# Designing a minibinder for a lasso peptide chaperone

Our target is a PqqD family chaperone from Paenibacillus, a protein of lasso peptide biosynthesis. The site we are looking at runs across its beta strands and onto the neighboring helices and loops.

Here is the target sequence: MAANTAITSTDKIIQAQGGLVTDMDGEKVMMSITNGKYYSLGEVGSRIWELAASPVSMEDIVSALLQEYEVDPAACRTEVAMFLEQLRREGLIHVAPAERL

And here is our starting minibinder, 94 residues long: RWYKKNRPNARELYEKYKDEEGPPPSVNETVESYKKAKPDVLEILKKRPNMPFPEIKKILEERAKEKGVRLYLMVLKFLEQGKYEELLLVFEKN

Folding the sequences together gives this model.
């Protein structure tokens, strides 16, 4: 597997299009037509996915989650970054550098 | 170790368990039991054009219970949304 540049706190993240997504038992479940795979995101993962419905930075995702959950802030930043990398690896999000505008 | 703030006792739960290790959020992809169920799901989907929806719903629900595999209920959920063609594309993929 080729090494990816780590997602930075200011990179823009947005949901990839084209898959099947629905809510089931309080979480997002997904099927990827491209990969022929199926996924579940769990409660927190589903919330992260929802925040990326429009372009959003990792730092804004972290800020939103710290307002919504009792969680250690350092753990939040680390775990959000790890989760977003998993989503990118599966092609479920797109990541781009912050816009030059 | 993530406790939603509108949950009763969220702060108390967090303080009680904050130092305990717990699983982080993760993408939970296909497991081995789902791989074994994939051909069965495809066979069931191919029956959809010739089967009343209540009958295929019953089959999917019974298979989910019998096999202990959530995939059948996920398929049912998407069928209820009219995603038959998309489901075929997913399950025909190798």
């Amino acid at each position: 597997m080729a090494a990816n540049t780590a997602i930075t706190s200011t990179d823009k993240i947005i949901q990839a299009q084209g898959g099947l997504v629905t809510d089931m038992d309080g979480e997002k479940v997904m099927m990827s037509i491209t990969n022929g795979k199926y996924y579940s995101l769990g409660e927190v993962g589903s919330r992260i996915w929802e925040l990326a419905a429009s372009p959003v930075s990792m730092e804004d995702i972290v800020s939103a989650l710290l307002q919504e959950y009792e969680v250690d802030p350092a753990a939040c930043r680390t775990e959000v970054a790890m989760f977003l990398e998993q989503l990118r690896r599966e092609g479920l999000i797109h990541v781009a550098p912050a816009e030059r505008l | 170790r993530w406790y939603k703030k509108n949950r009763p006792n969220a702060r108390e739960l967090y303080e009680k368990y904050k130092d305990e290790e717990g699983p982080p959020p993760s993408v939970n992809e296909t497991v081995e039991s789902y791989k074994k169920a994939k051909p069965d799901v495809l066979e069931i989907l191919k029956k959809r054009p010739n089967m009343p929806f209540p009958e295929i719903k019953k089959i999917l629900e019974e298979r989910a219970k019998e096999k202990g595999v959530r995939l059948y209920l996920m398929v049912l959920k998407f069928l209820e949304q009219g995603k038959y063609e998309e489901l075929l594309l997913v399950f025909e993929k190798n």

Every structure and every shift in binding here comes from computation, with nothing measured. Each design is made from the best one so far, which we call the baseline, and is compared with it.

## K4H + K5Y + T30L + L73W

With K4H + K5Y + T30L + L73W, we get a far poorer predicted binder. In the baseline, binder Lys5 lies along target residues Gln67 to Glu70, and binder Thr30 pairs backbones with target Tyr38. The new design cannot be placed reliably on the target, so we cannot tell which change is responsible.

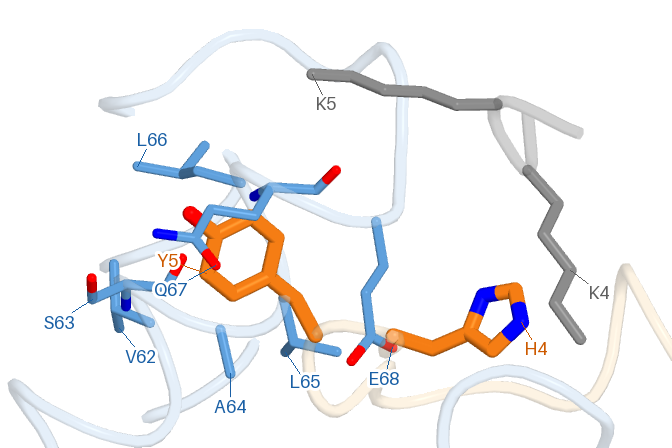
K5Y and K4H, laid onto the earlier pose near target Leu66, Gln67 and Glu68, with old side chains gray, new ones orange and target residues blue. Dashes in these pictures mark polar contacts in a single prediction; the text follows the consensus of the predictions, so the two can differ.

## K4I + V27T + N28I + K38Q

The modelled interface deteriorates with K4I + V27T + N28I + K38Q. Binder Val27 sits in a largely hydrophobic patch of the target: Tyr39, Leu41, Phe83, Gln86 and Leu87. Threonine mostly leaves it, and binder Ile28 moves in, giving up the hydrogen bonds to target Ser40. Binder position 38 also loses its bond to target Gly36. Any of these losses may contribute.

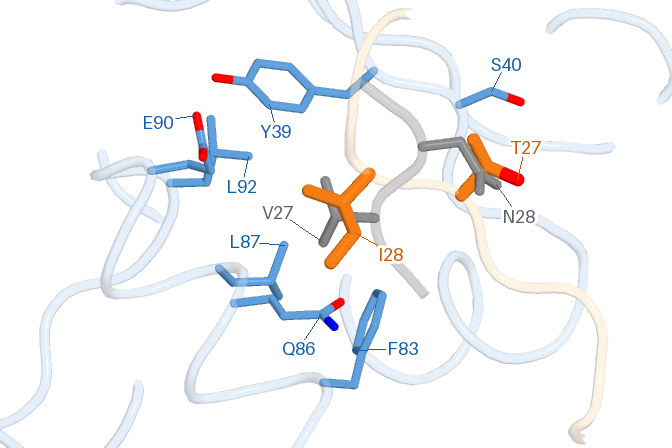
V27T and N28I beside target Tyr39, Ser40, Phe83, Gln86 and Leu87.

## K83M

K83M, in the binder's fifth helix, is computed to be unfavorable. Lysine and methionine both rest against target Leu20, so the greasier side chain finds no new partner. Elsewhere, binder Arg70 loses its salt bridge to target Glu27, but the local contacts offer no explanation.

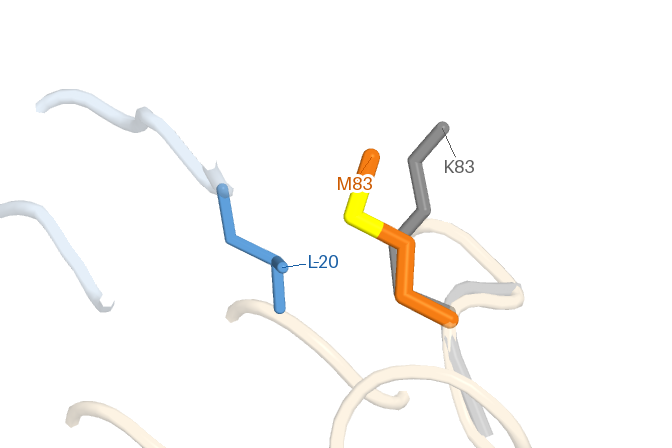
K83M next to target Leu20.

## W2Q + L71F + F78Y + L89Y

The design carrying W2Q + L71F + F78Y + L89Y is much less likely to bind, by the model. No dependable bound arrangement emerges. In the baseline, binder Trp2 lies against target Val44, Tyr69 and Val71, and binder Phe78 against target Leu20 and Met31. Adding polarity at such hydrophobic spots could be costly, though this design cannot separate the four changes.

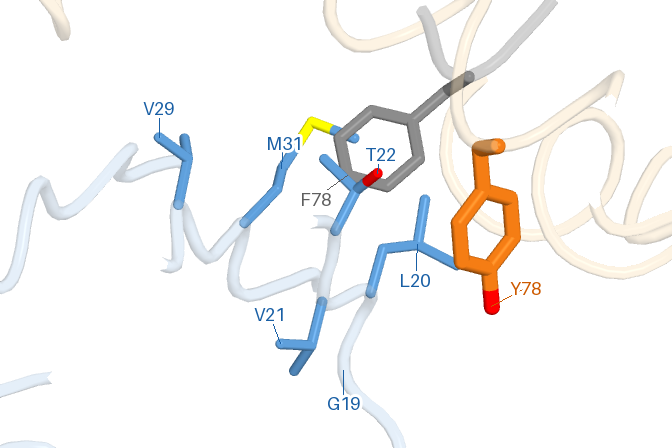
F78Y among target Leu20, Val21, Thr22 and Met31.

## L73I

L73I, in the binder's fourth helix, makes the modelled interaction weaker. Leucine only grazes target Met24, while isoleucine settles against it, so the contacts do not explain the result. One possibility is that a beta-branched side chain suits this helix less well.

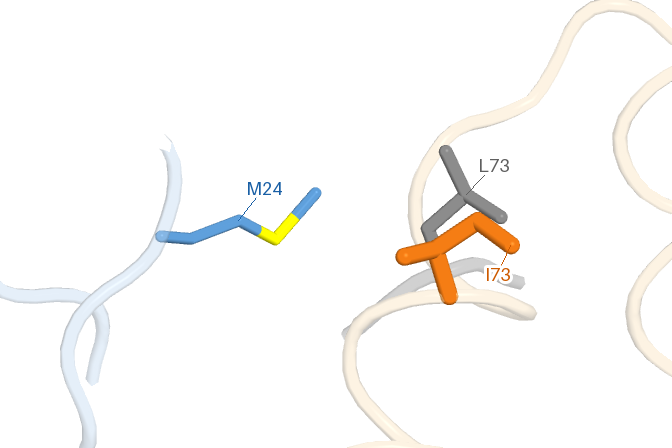
L73I beside target Met24.

## E29L

E29L gives us a better predicted binder. In this binder loop, glutamate forms a salt bridge with target Lys37 but also sits near the like charge of target Glu90. Leucine instead occupies the target patch of Tyr39, Leu41, Phe83, Gln86 and Leu87.

Notice that its neighbors shift too: binder Val27 now reaches target Val44, and binder Thr30 pairs backbones with target Ser40. Burying leucine and removing the repulsion probably outweigh the lost salt bridges, including the one from binder Arg1 to target Glu79. This becomes our baseline.

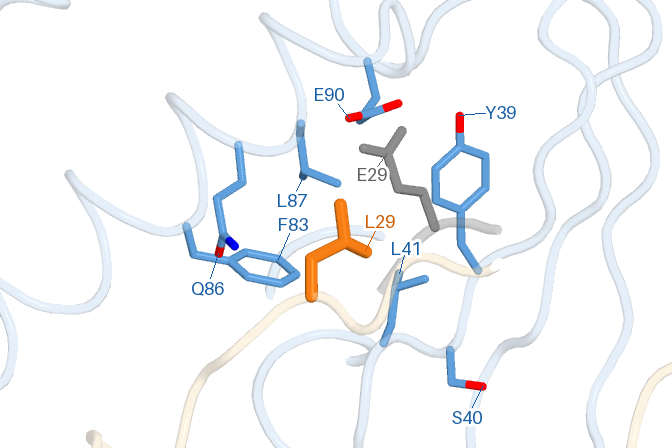
E29L, with the old binder laid onto the new pose, near target Tyr39, Leu41, Phe83 and Glu90.

## R70Q

R70Q leaves predicted binding about the same. Binder Arg70, in the fourth helix, forms salt bridges with target Asp25 and Glu27. Glutamine gives those up, stays against target Met24 and hydrogen-bonds to target Ser40. Perhaps the new bond compensates, or the charge pairs are worth little. We keep arginine.

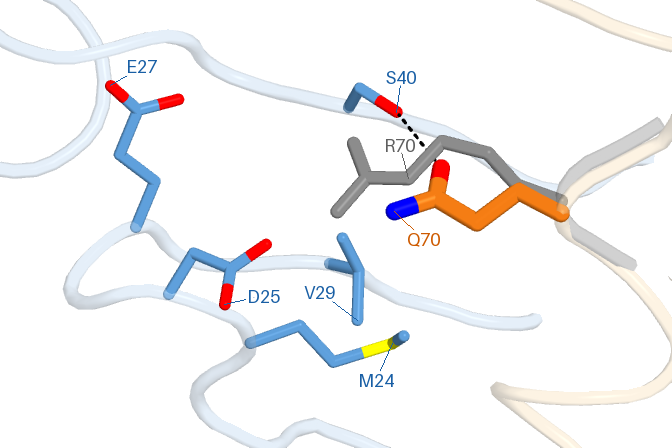
R70Q with target Met24, Asp25, Glu27 and Ser40.

## M74K

One helical turn along, M74K makes the modelled interaction much weaker. Binder Met74 nestles among target Met24, Val29, Met30, Met31 and Tyr38. Lysine gains a hydrogen bond to target Ser40 but loses touch with Met30 and Met31. The likely cost is taking a charge out of water and placing it in hydrophobic surroundings.

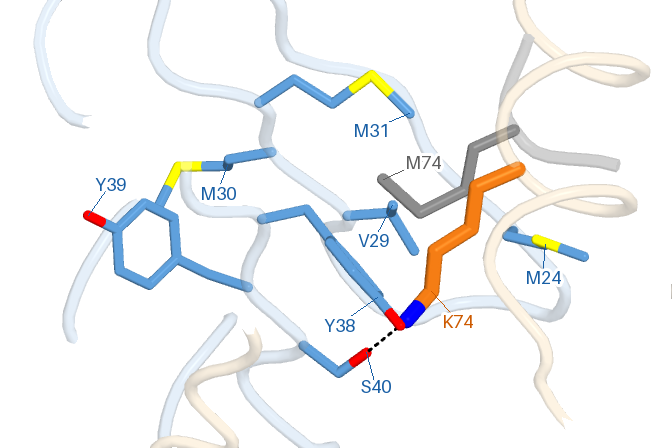
M74K among target Met24, Val29, Met31, Tyr38 and Ser40.

## F78Y

F78Y on its own is computed to be strongly unfavorable. Binder Phe78, also in the fourth helix, lies against target Leu20, Val21, Thr22 and Met31. Tyrosine keeps those contacts and adds hydrogen bonds to the target backbone at Leu20 and Val29. We can infer that these bonds fail to repay the cost of burying a hydroxyl and making room for it.

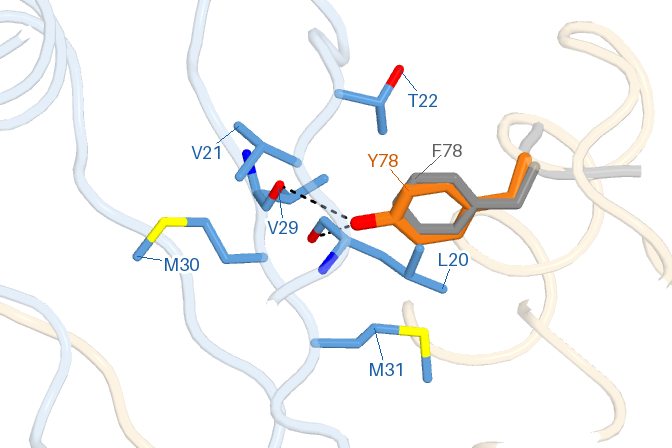
F78Y with target Leu20, Val21, Thr22, Val29 and Met31.

## K5L + S33L + L73Y + L87A

With K5L + S33L + L73Y + L87A, the modelled interface deteriorates sharply. At binder position 5, leucine loses lysine's hydrogen bond to the backbone of target Leu66 and its contact with Gln67. Binder position 87 trades target Leu20 for Met31, while positions 33 and 73 have little contact before or after. Binder Tyr34 also loses its bonds to target Ser32 and Gly36. We cannot single out one cause.

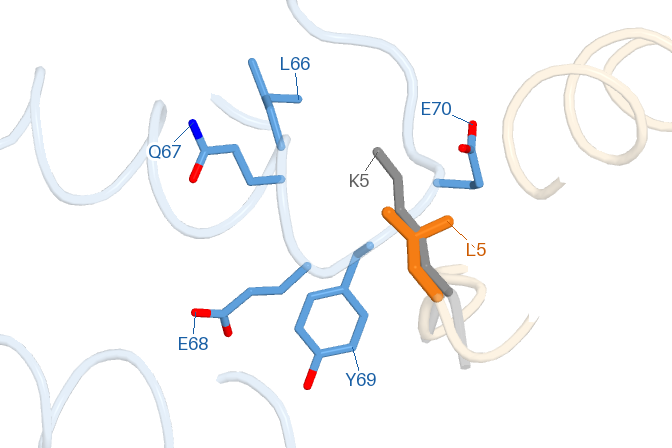
K5L alongside the target stretch from Leu66 to Glu70.

## E32A + L71V + L73S + K93R

Predicted binding is essentially unchanged by E32A + L71V + L73S + K93R. Binder Ala32 keeps the backbone pairing with target Tyr38, which needs no particular side chain, and binder Val71 touches that tyrosine as leucine does. Binder positions 73 and 93 remain at the fringe. These positions seem tolerant of these changes, and the baseline stays put.

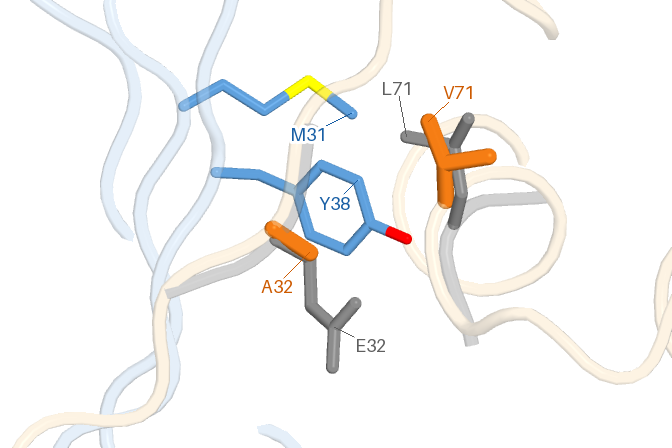
E32A and L71V near target Met31 and Tyr38.

## Y34F

With Y34F, the modelled interface improves. This binder loop residue loses a hydrogen bond to the backbone of target Ser32, but still pairs backbones with target Gly36 and lies against Lys37 and Tyr38. Elsewhere, binder Leu87 and Leu89 gain contacts with target Met31 and Ile33, and binder Asn94 bonds to target Gly36. Dropping the hydroxyl may let this region settle more snugly. We carry Y34F forward alongside E29L.

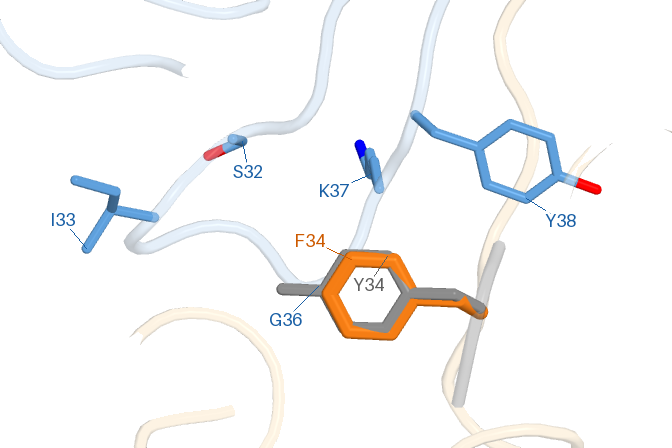
Y34F beside target Ser32, Gly36, Lys37 and Tyr38.

## K4P

K4P is computed to be roughly neutral. In the binder's opening loop, proline leans on target Tyr69 just as lysine does, although binder Tyr14 loses contact with target Val71. The positive charge appears dispensable, but we do not carry the change forward.

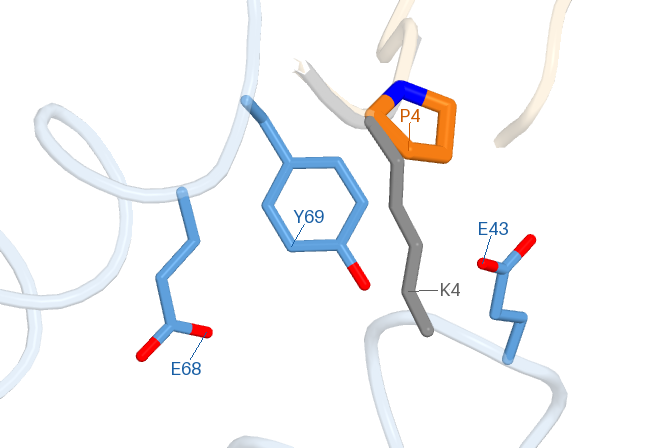
K4P near target Glu43, Glu68 and Tyr69.

## F78Y on the Y34F baseline

Made on our current baseline, F78Y yields a far poorer predicted binder. The ring keeps its neighbors, and tyrosine now hydrogen-bonds to the target backbone at Leu20, Val21 and Val29. Seeing the same result in two backgrounds strengthens the inference that this spot prefers a nonpolar ring, whatever hydrogen bonds are on offer.

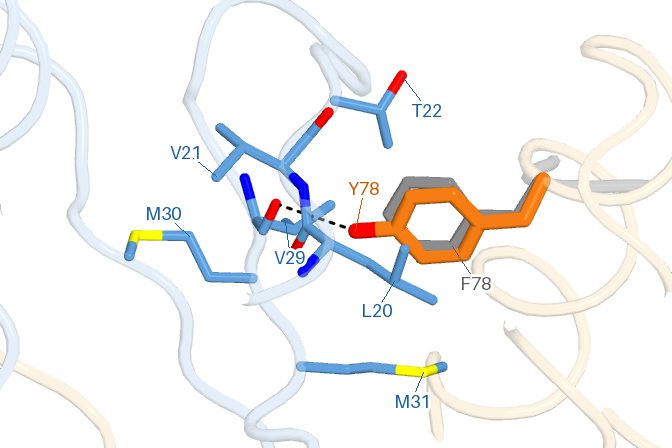
F78Y with target Leu20, Val21, Val29 and Met31.

## V31I

After V31I, the modelled interaction is about as strong as before. From the binder's strand, either side chain touches target Lys37, Tyr39 and Glu90, so the extra carbon finds no new partner. Binder Pro25 gains contact with target Glu79, while binder Asn28 loses a hydrogen bond to target Gln86. Valine stays.

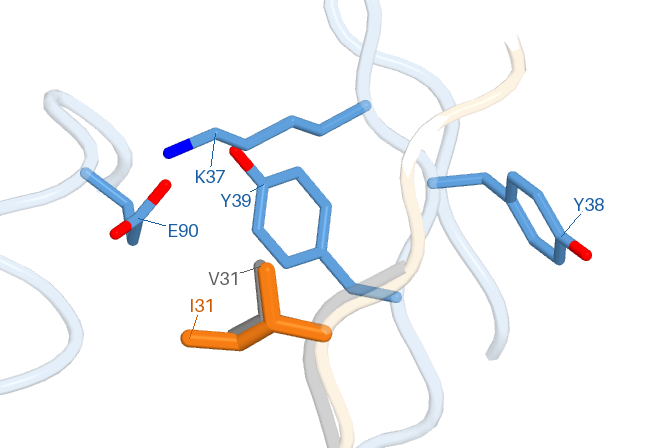
V31I facing target Lys37, Tyr39 and Glu90.

## W2F + Y14W + E32H + F34I

The design with W2F + Y14W + E32H + F34I is more likely to bind, by the model. Binder Phe2 stays against target Val44, Tyr69, Val71 and Cys76, but lets go of Leu65 and Glu79. Binder Trp14 keeps target Glu70 and Val71 and loses Asp72. Binder His32 and Ile34 preserve the backbone pairing with target Tyr38 and Gly36.

Farther away, binder Lys83 and Val90 gain contacts with target Leu20 and Met31, while other contacts lapse. These exchanges do not clearly explain the gain, and no single change can take the credit. All four enter the baseline.

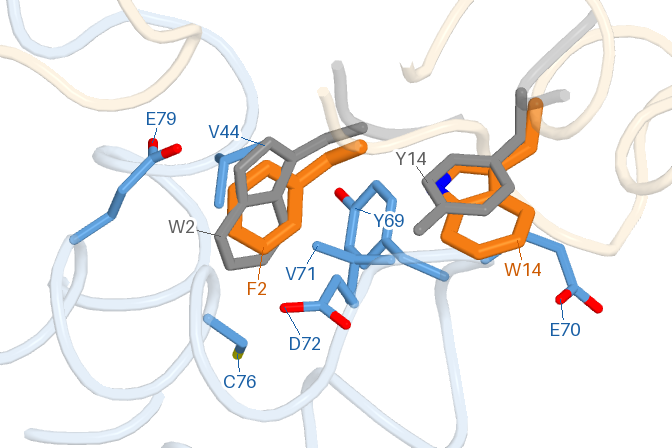
W2F and Y14W near target Val44, Tyr69, Glu70, Val71 and Cys76.

## F2I + S33F + F78I + N94G

F2I + S33F + F78I + N94G makes the modelled interaction far weaker. Binder Ile2 merely brushes target Glu70 and Val71, binder Ile78 loses target Val21, and binder Gly94 lacks asparagine's bonds to the backbone of target Ile33 and Gly36. Binder Phe33 does settle against target Lys37. Losing two well-seated rings is a plausible cause, though their effects are not isolated here.

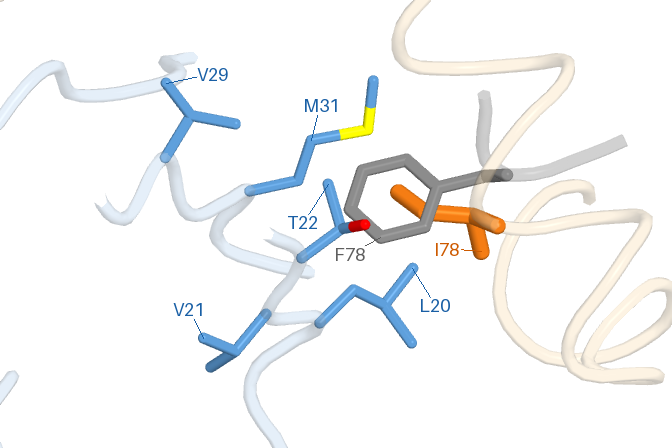
F78I among target Leu20, Val21, Thr22 and Met31.

## F78L

F78L produces a poorer predicted binder. Leucine still touches target Leu20 and Thr22, but no longer reaches Val21 or Met31. Being hydrophobic is apparently not enough: the size and flat shape of phenylalanine seem to matter too. We keep binder Phe78.

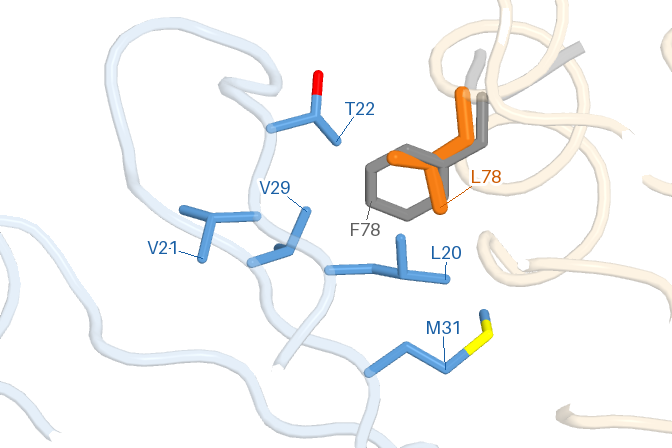
F78L with target Leu20, Val21, Thr22 and Met31.

## W2F + Y14W + E29L + E32H + Y34I

Our best design overall carries W2F + Y14W + E29L + E32H + Y34I, with position 34 reaching isoleucine by way of phenylalanine. It is a far better predicted binder than the start, and its interface is modelled with confidence.

Here is its sequence: RFYKKNRPNARELWEKYKDEEGPPPSVNLTVHSIKKAKPDVLEILKKRPNMPFPEIKKILEERAKEKGVRLYLMVLKFLEQGKYEELLLVFEKN

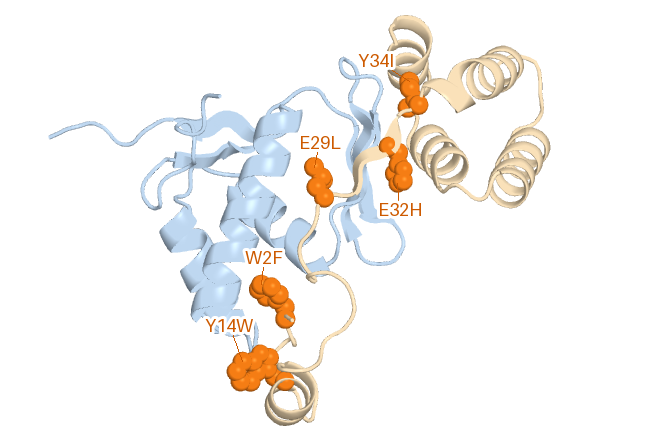
The final complex, with the target pale blue, the binder pale orange and side chains that differ from the start as orange spheres.

So what does this target want? The predictions favor well-fitted nonpolar side chains at three binder positions: leucine at 29, in the patch around target Tyr39 and Phe83; methionine at 74, among the target's methionines; and phenylalanine at 78, against target Leu20, Val21 and Met31.

They also favor a binder whose residues 30, 32 and 34 pair backbones with target Ser40, Tyr38 and Gly36, with a nonpolar side chain at 34. Aromatic rings at binder positions 2 and 14 and lysine at 5 hold the target loop around Tyr69 to Val71, although that evidence comes only from combined changes. Charge at binder positions 4 and 70 appears optional.

The predictions steer us away from an acid at binder position 29, lysine at 74, and either a hydroxyl or a smaller aliphatic side chain at 78. Isoleucine at 73 and methionine at 83 are also disfavored, for less clear reasons. On this target's hydrophobic patches, the model prefers a close nonpolar fit to an extra hydrogen bond.